Tuning a minibinder against a DUF3263 protein

The target is a DUF3263 domain-containing protein from the bacterial family Nocardiaceae, and the sequence used here may be just one domain of it.

Target sequence: MDRETDIIDFARRWRHWGGGSESDIFVEFGLTSREYFERLEALVNRGALANQPVEIRQEIRDICRARLASAHRRTTMIDGACARDHAG

Starting binder, 80 residues: SHTFTARRLAPDRAVVTDEDGNSAVLTFDPARLGEEIDPVTLGRLGVDAKLYRLEGRLYLALKVRDPDEDHPEAVEVPVQ

The target's site centers on a helix bearing Arg13, Trp14 and Arg15, followed by a loop with His16 and Trp17. Asp24, Val27, Pro53 and Ile56 of the target complete the patch, which the binder meets with strands and loops.

Each variant below adds mutations to the incumbent, the best binder so far. All structures are computed, as is every verdict on whether binding rises, falls or holds; nothing is measured.

1. Is the binder worse with T3R and E69K than without? Thr3 and Glu69 sit in binder loops, and neither steadily touches the target. Result: No, it is predicted to bind better, and this variant becomes the incumbent. Arg3 and Lys69 make no steady contact either. The pair makes the binder more positive, which might matter at a distance, but the contacts don't explain the gain.

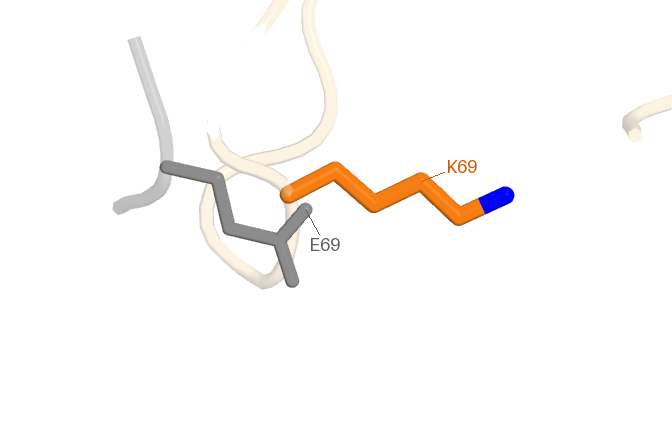
E69K, with no target residue near enough to draw; in all close-ups the old side chain is gray, the new one orange and target residues blue. Here and below, any dashes link polar atoms that lie close in one sampled model; only those that persist from model to model count as bonds in the text.

2. Is binding better after E36A and H71R, or not? Both are binder loop positions: Glu36 grazes the target's Trp17, and His71 rests on its Val27. Result: Not better. Predicted binding is worse, so the incumbent stays. Ala36 loses touch with the target, while Arg71 keeps Val27 and adds a salt bridge to the target's Glu28. Exposed salt bridges often earn little because water competes for the charges, though either mutation could be responsible here.

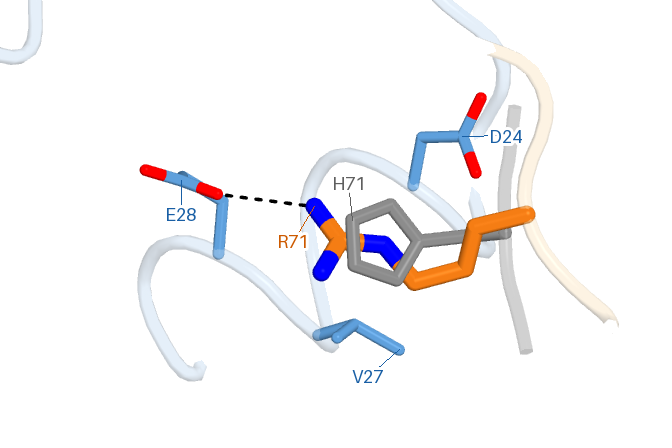
H71R beside the target's Asp24, Val27 and Glu28.

3. Could A74L weaken the interaction? Ala74, on binder strand 7, lies against the target's Arg13 and Trp14. Result: Yes, it likely weakens it greatly, and the variant is dropped. The modelling finds no convincing way to seat this binder on the target. Alanine offers just a methyl group, and leucine's branched side chain probably needs more room than the helix leaves.

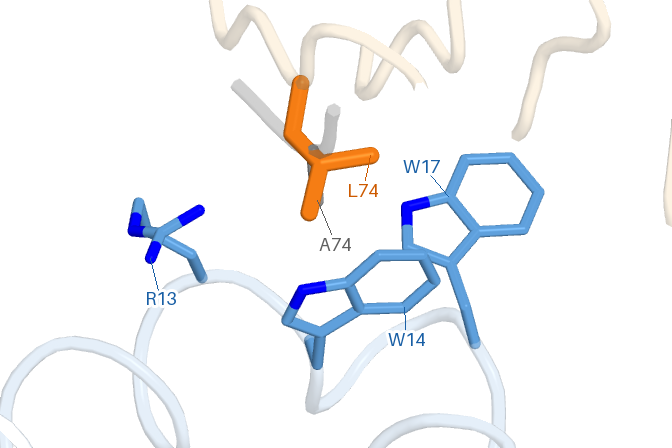
A74L with the target's Arg13, Trp14 and Trp17.

4. What do E55G and H71R do to the interaction? The binder's loop residue Glu55 touches the target's Pro53, and His71 touches its Val27. Result: They loosen it in the prediction, and neither is kept. Gly55 has no side chain to reach Pro53, and Arg71 again pairs with Glu28, this time leaving Val27. Arg71 is common to this setback and variant 2, which makes it a suspect, but it is never tested alone.

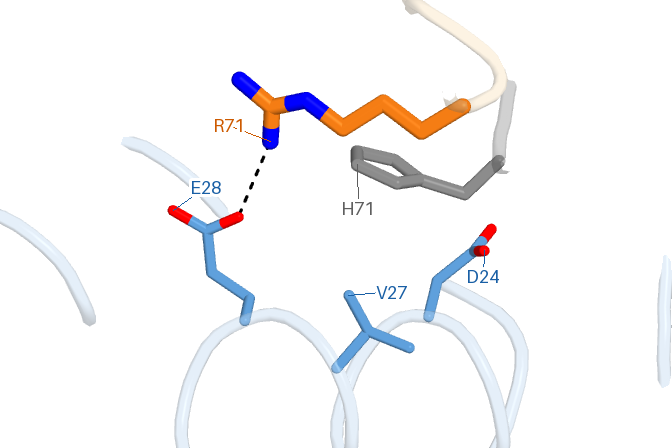
H71R in this variant, with the target's Asp24, Val27 and Glu28.

5. Do G46S and L51F make a worse binder than the incumbent? Gly46 and Leu51 belong to binder strand 5 and have no lasting target contact. Result: No, modelled binding improves, and both are carried forward. Neither new residue engages the target, but the backbone of the binder's Ala74 now hydrogen-bonds to the target's Arg13. Serine is less flexible than glycine and phenylalanine suits strands, so the pair may steady the sheet. Their separate effects are unknown.

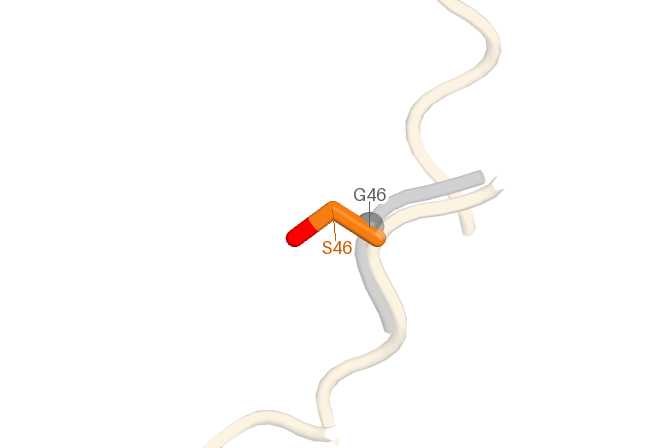
G46S, with no target residue close enough to be shown.

6. Does K63W improve binding, or not? Lys63, on binder strand 6, lies against the target's Trp14 and Trp17. Result: It does not. Predicted binding is far worse, and Lys63 stays. No reliable bound arrangement emerges. Lysine's slender, flexible chain can follow aromatic faces while carrying a charge that such rings favor. A rigid, bulky indole probably cannot fit the same space.

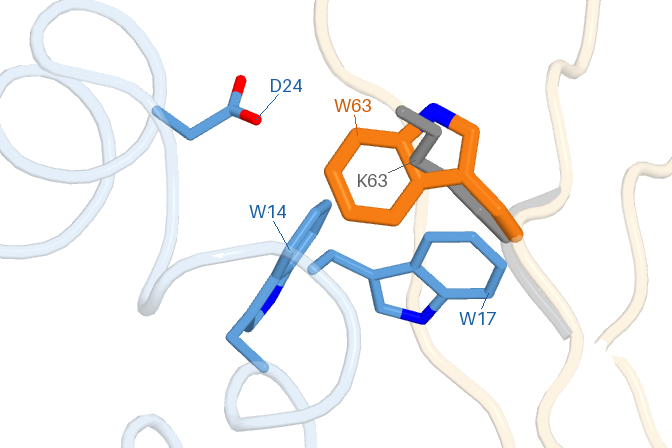
K63W overlaid on the earlier design's pose, with the target's Trp14, Trp17 and Asp24.

7. Could D48S and R53A weaken the interaction? On binder strand 5, Asp48 touches the target's Trp17, while Arg53 has no regular partner on the target. Result: Unlikely; it should stay similar, so the incumbent stands. Ser48 still meets Trp17, and Ala53 stays out of the interface. This suggests that the contact at position 48 does not require a negative charge.

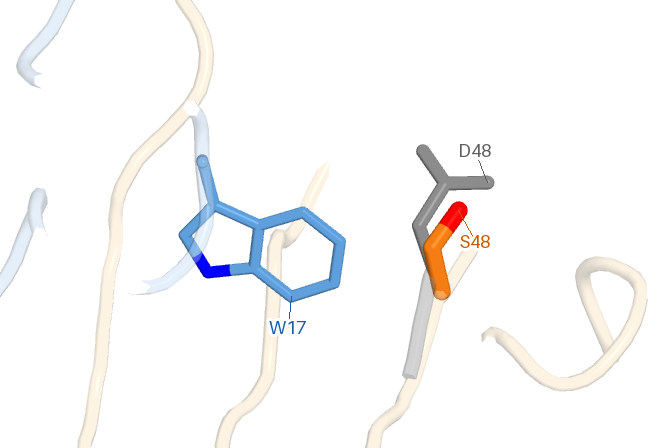
D48S next to the target's Trp17.

8. What does A74W do to the interaction? The binder's Ala74 now has a backbone hydrogen bond to the target's Arg13 as well as its packing against Arg13 and Trp14. Result: It is predicted to loosen it severely, and is discarded. The complex cannot be modelled with confidence. Tryptophan might look like a natural partner for arginine and another tryptophan, but as with leucine, space seems to be the limit.

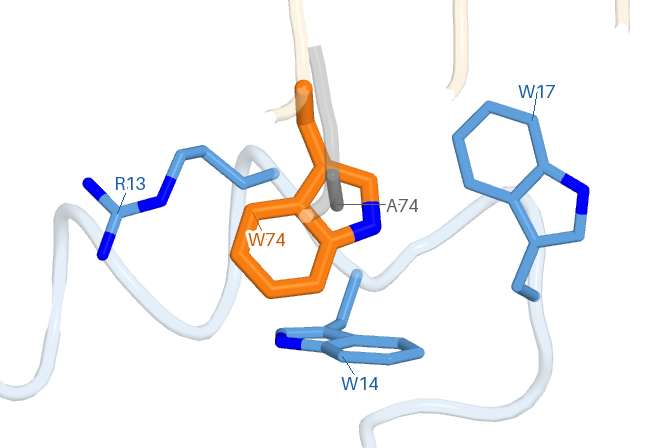
A74W with the target's Arg13, Trp14 and Trp17.

9. Is the binder worse after K50Y and Y52F? On binder strand 5, Lys50 hydrogen-bonds to the backbone of the target's His16 and leans on its Trp17, while Tyr52 packs against His16. Result: Yes, it is predicted to bind far worse, and the incumbent remains. Both new rings touch His16, and Tyr50 also keeps Trp17 and hydrogen-bonds to His16. However, lysine's bond to the target backbone is gone, as is the one from Ala74 to Arg13. Aromatic contact seems a poor substitute, though the loss of Tyr52's hydroxyl could also count.

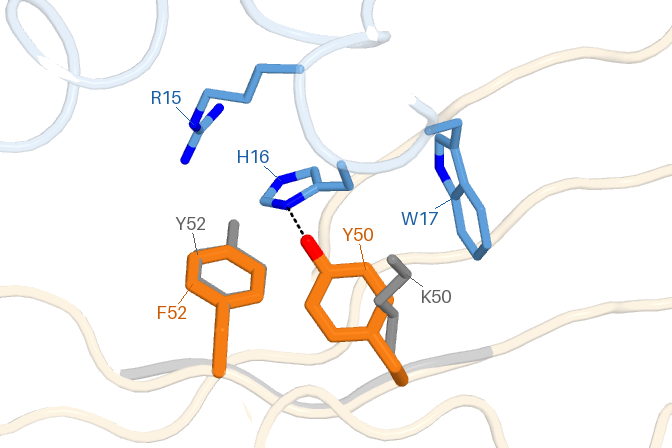
K50Y and Y52F with the target's Arg15, His16 and Trp17.

10. Is binding better with K50L and Y52L, or not? These replace the same binder residues, Lys50 at the target's His16 and Trp17, and Tyr52 at His16. Result: Not better. Computed binding is much worse, and neither is kept. The leucines cover the same target residues, but their side chains cannot hydrogen-bond. Ala74 again loses its bond to Arg13, and the binder's Glu76 stops packing on His16. Greasy contact alone appears insufficient at this loop.

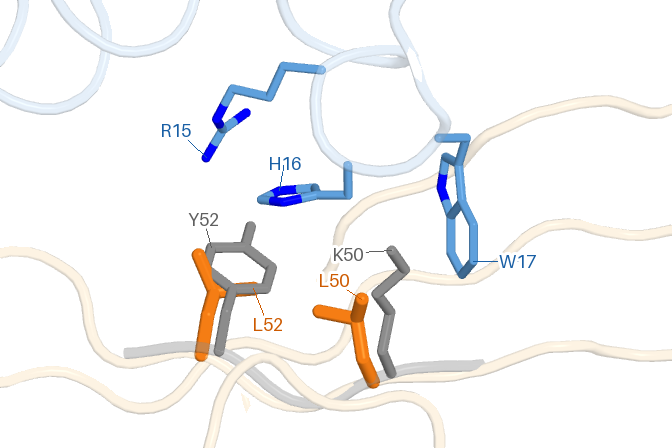
K50L and Y52L with the target's Arg15, His16 and Trp17.

11. Could P72N weaken the interaction? Pro72, in a binder loop, sits against the target's Trp14 and Asp24. Result: Unlikely; it should strengthen it, and this variant is the new incumbent. Asn72 keeps the Trp14 contact and hydrogen-bonds to Asp24 through its backbone. Proline has no backbone NH, so replacing it supplies a donor suited to aspartate, a plausible source of the gain. The binder's Glu55 eases away from the target's Pro53, evidently at a tolerable cost.

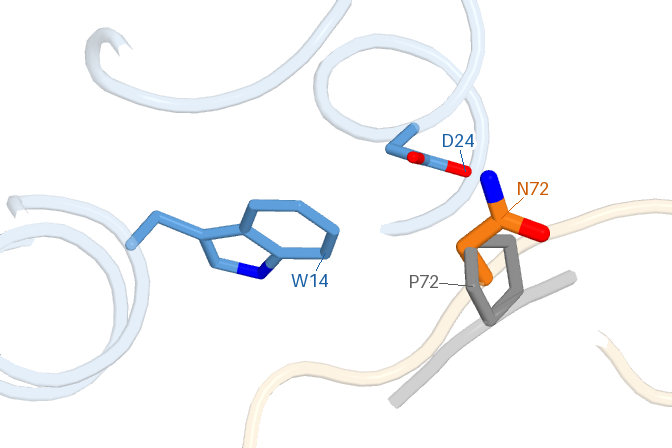
P72N beside the target's Trp14 and Asp24.

12. What do K50V and E76F do to the interaction? The binder's Lys50 holds the target's His16 backbone and touches Trp17. Glu76, on binder strand 7, forms salt bridges with the target's Arg12 and Arg15, and both hydrogen-bonds to and packs against His16. Result: They loosen it drastically in the prediction, and are dropped. No trustworthy complex is found. Nonpolar side chains cannot reproduce those polar links, which probably explains the loss, though the two mutations cannot be weighed separately.

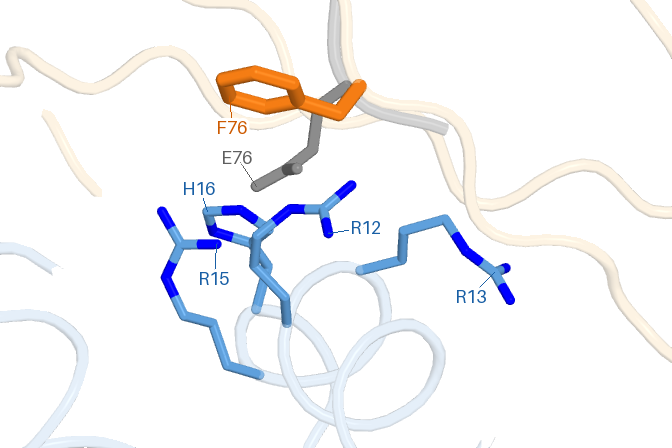
E76F overlaid on the earlier design's pose, with the target's Arg12, Arg13, Arg15 and His16.

13. Does A74P make a worse binder than the incumbent? It replaces the binder's alanine that packs against the target's Arg13 and Trp14 and bonds to Arg13 through its backbone. Result: Yes, it is expected to bind worse, so Ala74 stays. Pro74 keeps the packing, and the binder's Asp70 gains contact with the target's Val27, but the hydrogen bonds from position 74 to Arg13 and from Glu76 to His16 disappear. Proline seems compact enough to fit, yet it lacks an NH and tends to distort strands.

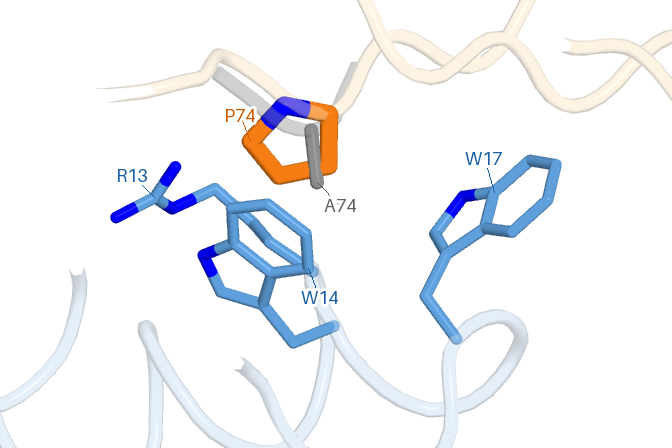
A74P with the target's Arg13, Trp14 and Trp17.

14. Is binding better after K63W and D70F, or not? The binder's Lys63 contacts the target's Trp14 and Trp17, and its loop residue Asp70 only brushes Val27. Result: No, it is predicted to be far worse, and the incumbent holds. The binder's placement becomes uncertain. K63W did the same alone, so it could account for the whole loss; all we learn about Phe70 is that it offers no rescue.

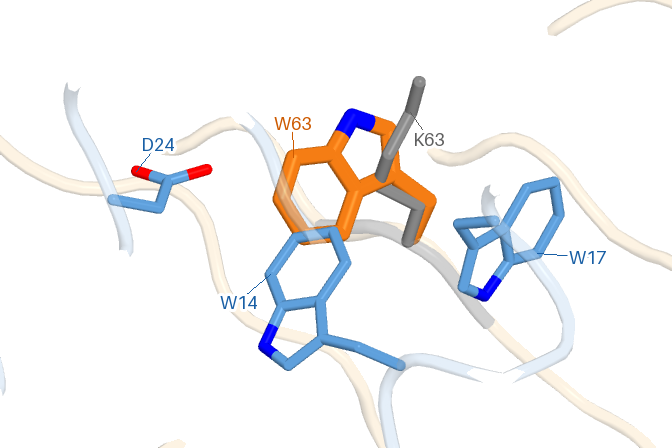
K63W from this variant, overlaid on the earlier design's pose with the target's Trp14, Trp17 and Asp24.

15. Could E55Y and A74F weaken the interaction? The binder's Glu55 now just skims the target's Pro53, while Ala74 remains against Arg13 and Trp14. Result: Yes, they likely weaken it sharply, and neither is retained. Again there is no dependable bound structure. Given leucine and tryptophan at position 74, crowding by Phe74 is the likelier cause, although Tyr55 is not tested separately.

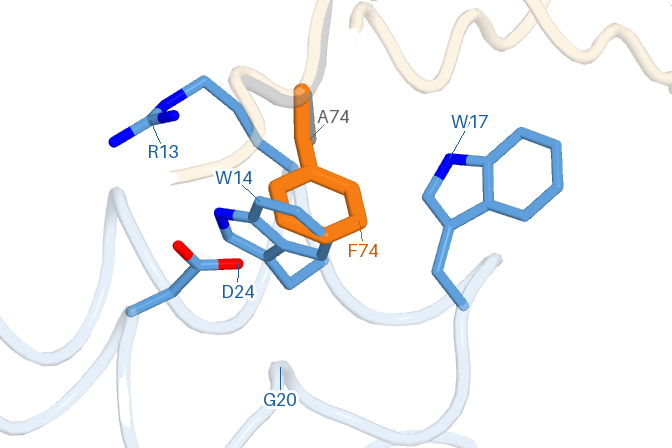
A74F overlaid on the earlier design's pose, with the target's Arg13, Trp14, Trp17, Gly20 and Asp24.

16. What do D48E and A74E do to the interaction? The binder's Asp48 touches the target's Trp17, and Ala74 meets its Arg13 and Trp14. Result: They loosen the modelled interaction greatly, so the incumbent stays. Both glutamates keep the old packing partners, but Glu74 makes no salt bridge with Arg13 and loses the backbone bond to it. The binder's Glu76 also lets go of His16. A longer, charged side chain at 74 may displace the strand, though Glu48 could contribute.

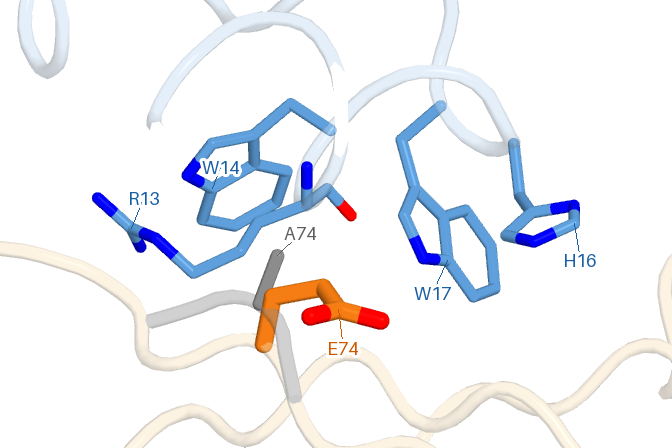
A74E with the target's Arg13, Trp14, His16 and Trp17.

17. Is the binder worse after L54R? Leu54, on binder strand 5, nestles against the target's Pro53 and Ile56. Result: Yes, predicted binding is worse, and Leu54 stays. Arg54 reaches Ile56 but loses Pro53, and the bond from the binder's Ala74 to the target's Arg13 goes too. This nonpolar patch probably suits leucine better than a charged group that prefers water.

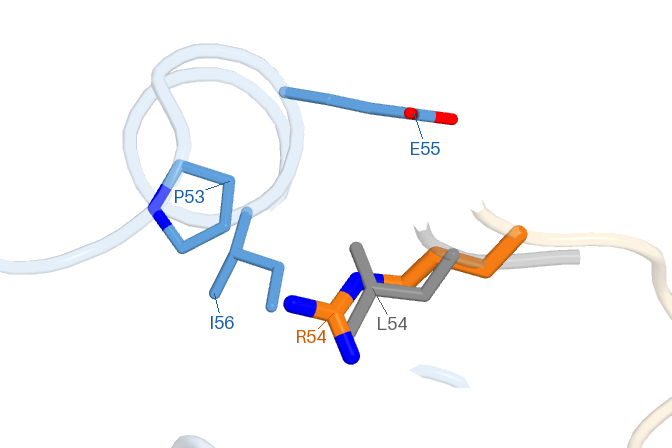
L54R near the target's Pro53, Glu55 and Ile56.

18. Is binding better after K50R, or not? The binder's Lys50 hydrogen-bonds to the target's His16 backbone and lies along Trp17. Result: Not better; it is predicted to be about the same, and the incumbent keeps its place. Arg50 reproduces both interactions. Unlike tyrosine, leucine and valine, it is a long, positive hydrogen-bond donor, which appears to be what this position needs.

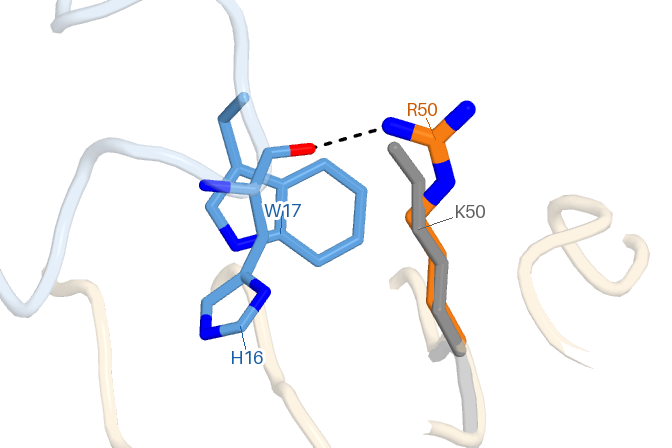
K50R with the target's His16 and Trp17.

The best design overall is variant 11, carrying T3R, G46S, L51F, E69K and P72N. Its interface is modelled with confidence, and it is predicted to bind far better than the starting binder.

Final sequence: SHRFTARRLAPDRAVVTDEDGNSAVLTFDPARLGEEIDPVTLGRLSVDAKFYRLEGRLYLALKVRDPDKDHNEAVEVPVQ

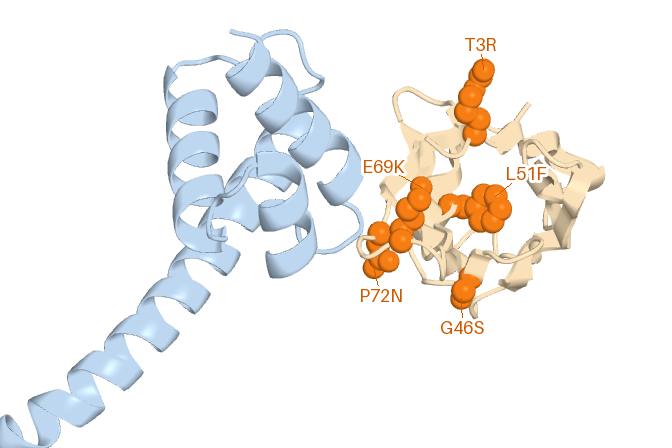
The final complex, with the target pale blue, the binder pale orange and side chains that differ from the start shown as orange spheres.

So what does this target want? The predictions favor a close fit to its Arg12 to Trp17 stretch. On the binder, that means a small alanine at 74, with its backbone bonded to the target's Arg13, and a slender lysine at 63 against Trp14 and Trp17. Position 50 takes lysine or arginine to reach the His16 backbone. Glu76, facing Arg12, Arg15 and His16, and Tyr52, against His16, look worth keeping, although each is only changed together with position 50.

Around that core, the predictions favor asparagine over proline at binder position 72, where the backbone can bond to the target's Asp24, and nonpolar leucine at 54 against Pro53 and Ile56. His71 is the safer choice by the target's Val27, and either aspartate or serine seems to serve at 48. Mutations away from the interface can also help predicted binding, for less certain reasons. The things to avoid are bulk at 63 or 74, proline at 74, arginine at 54, and trading the polar links around the target's His16 for hydrophobic contact.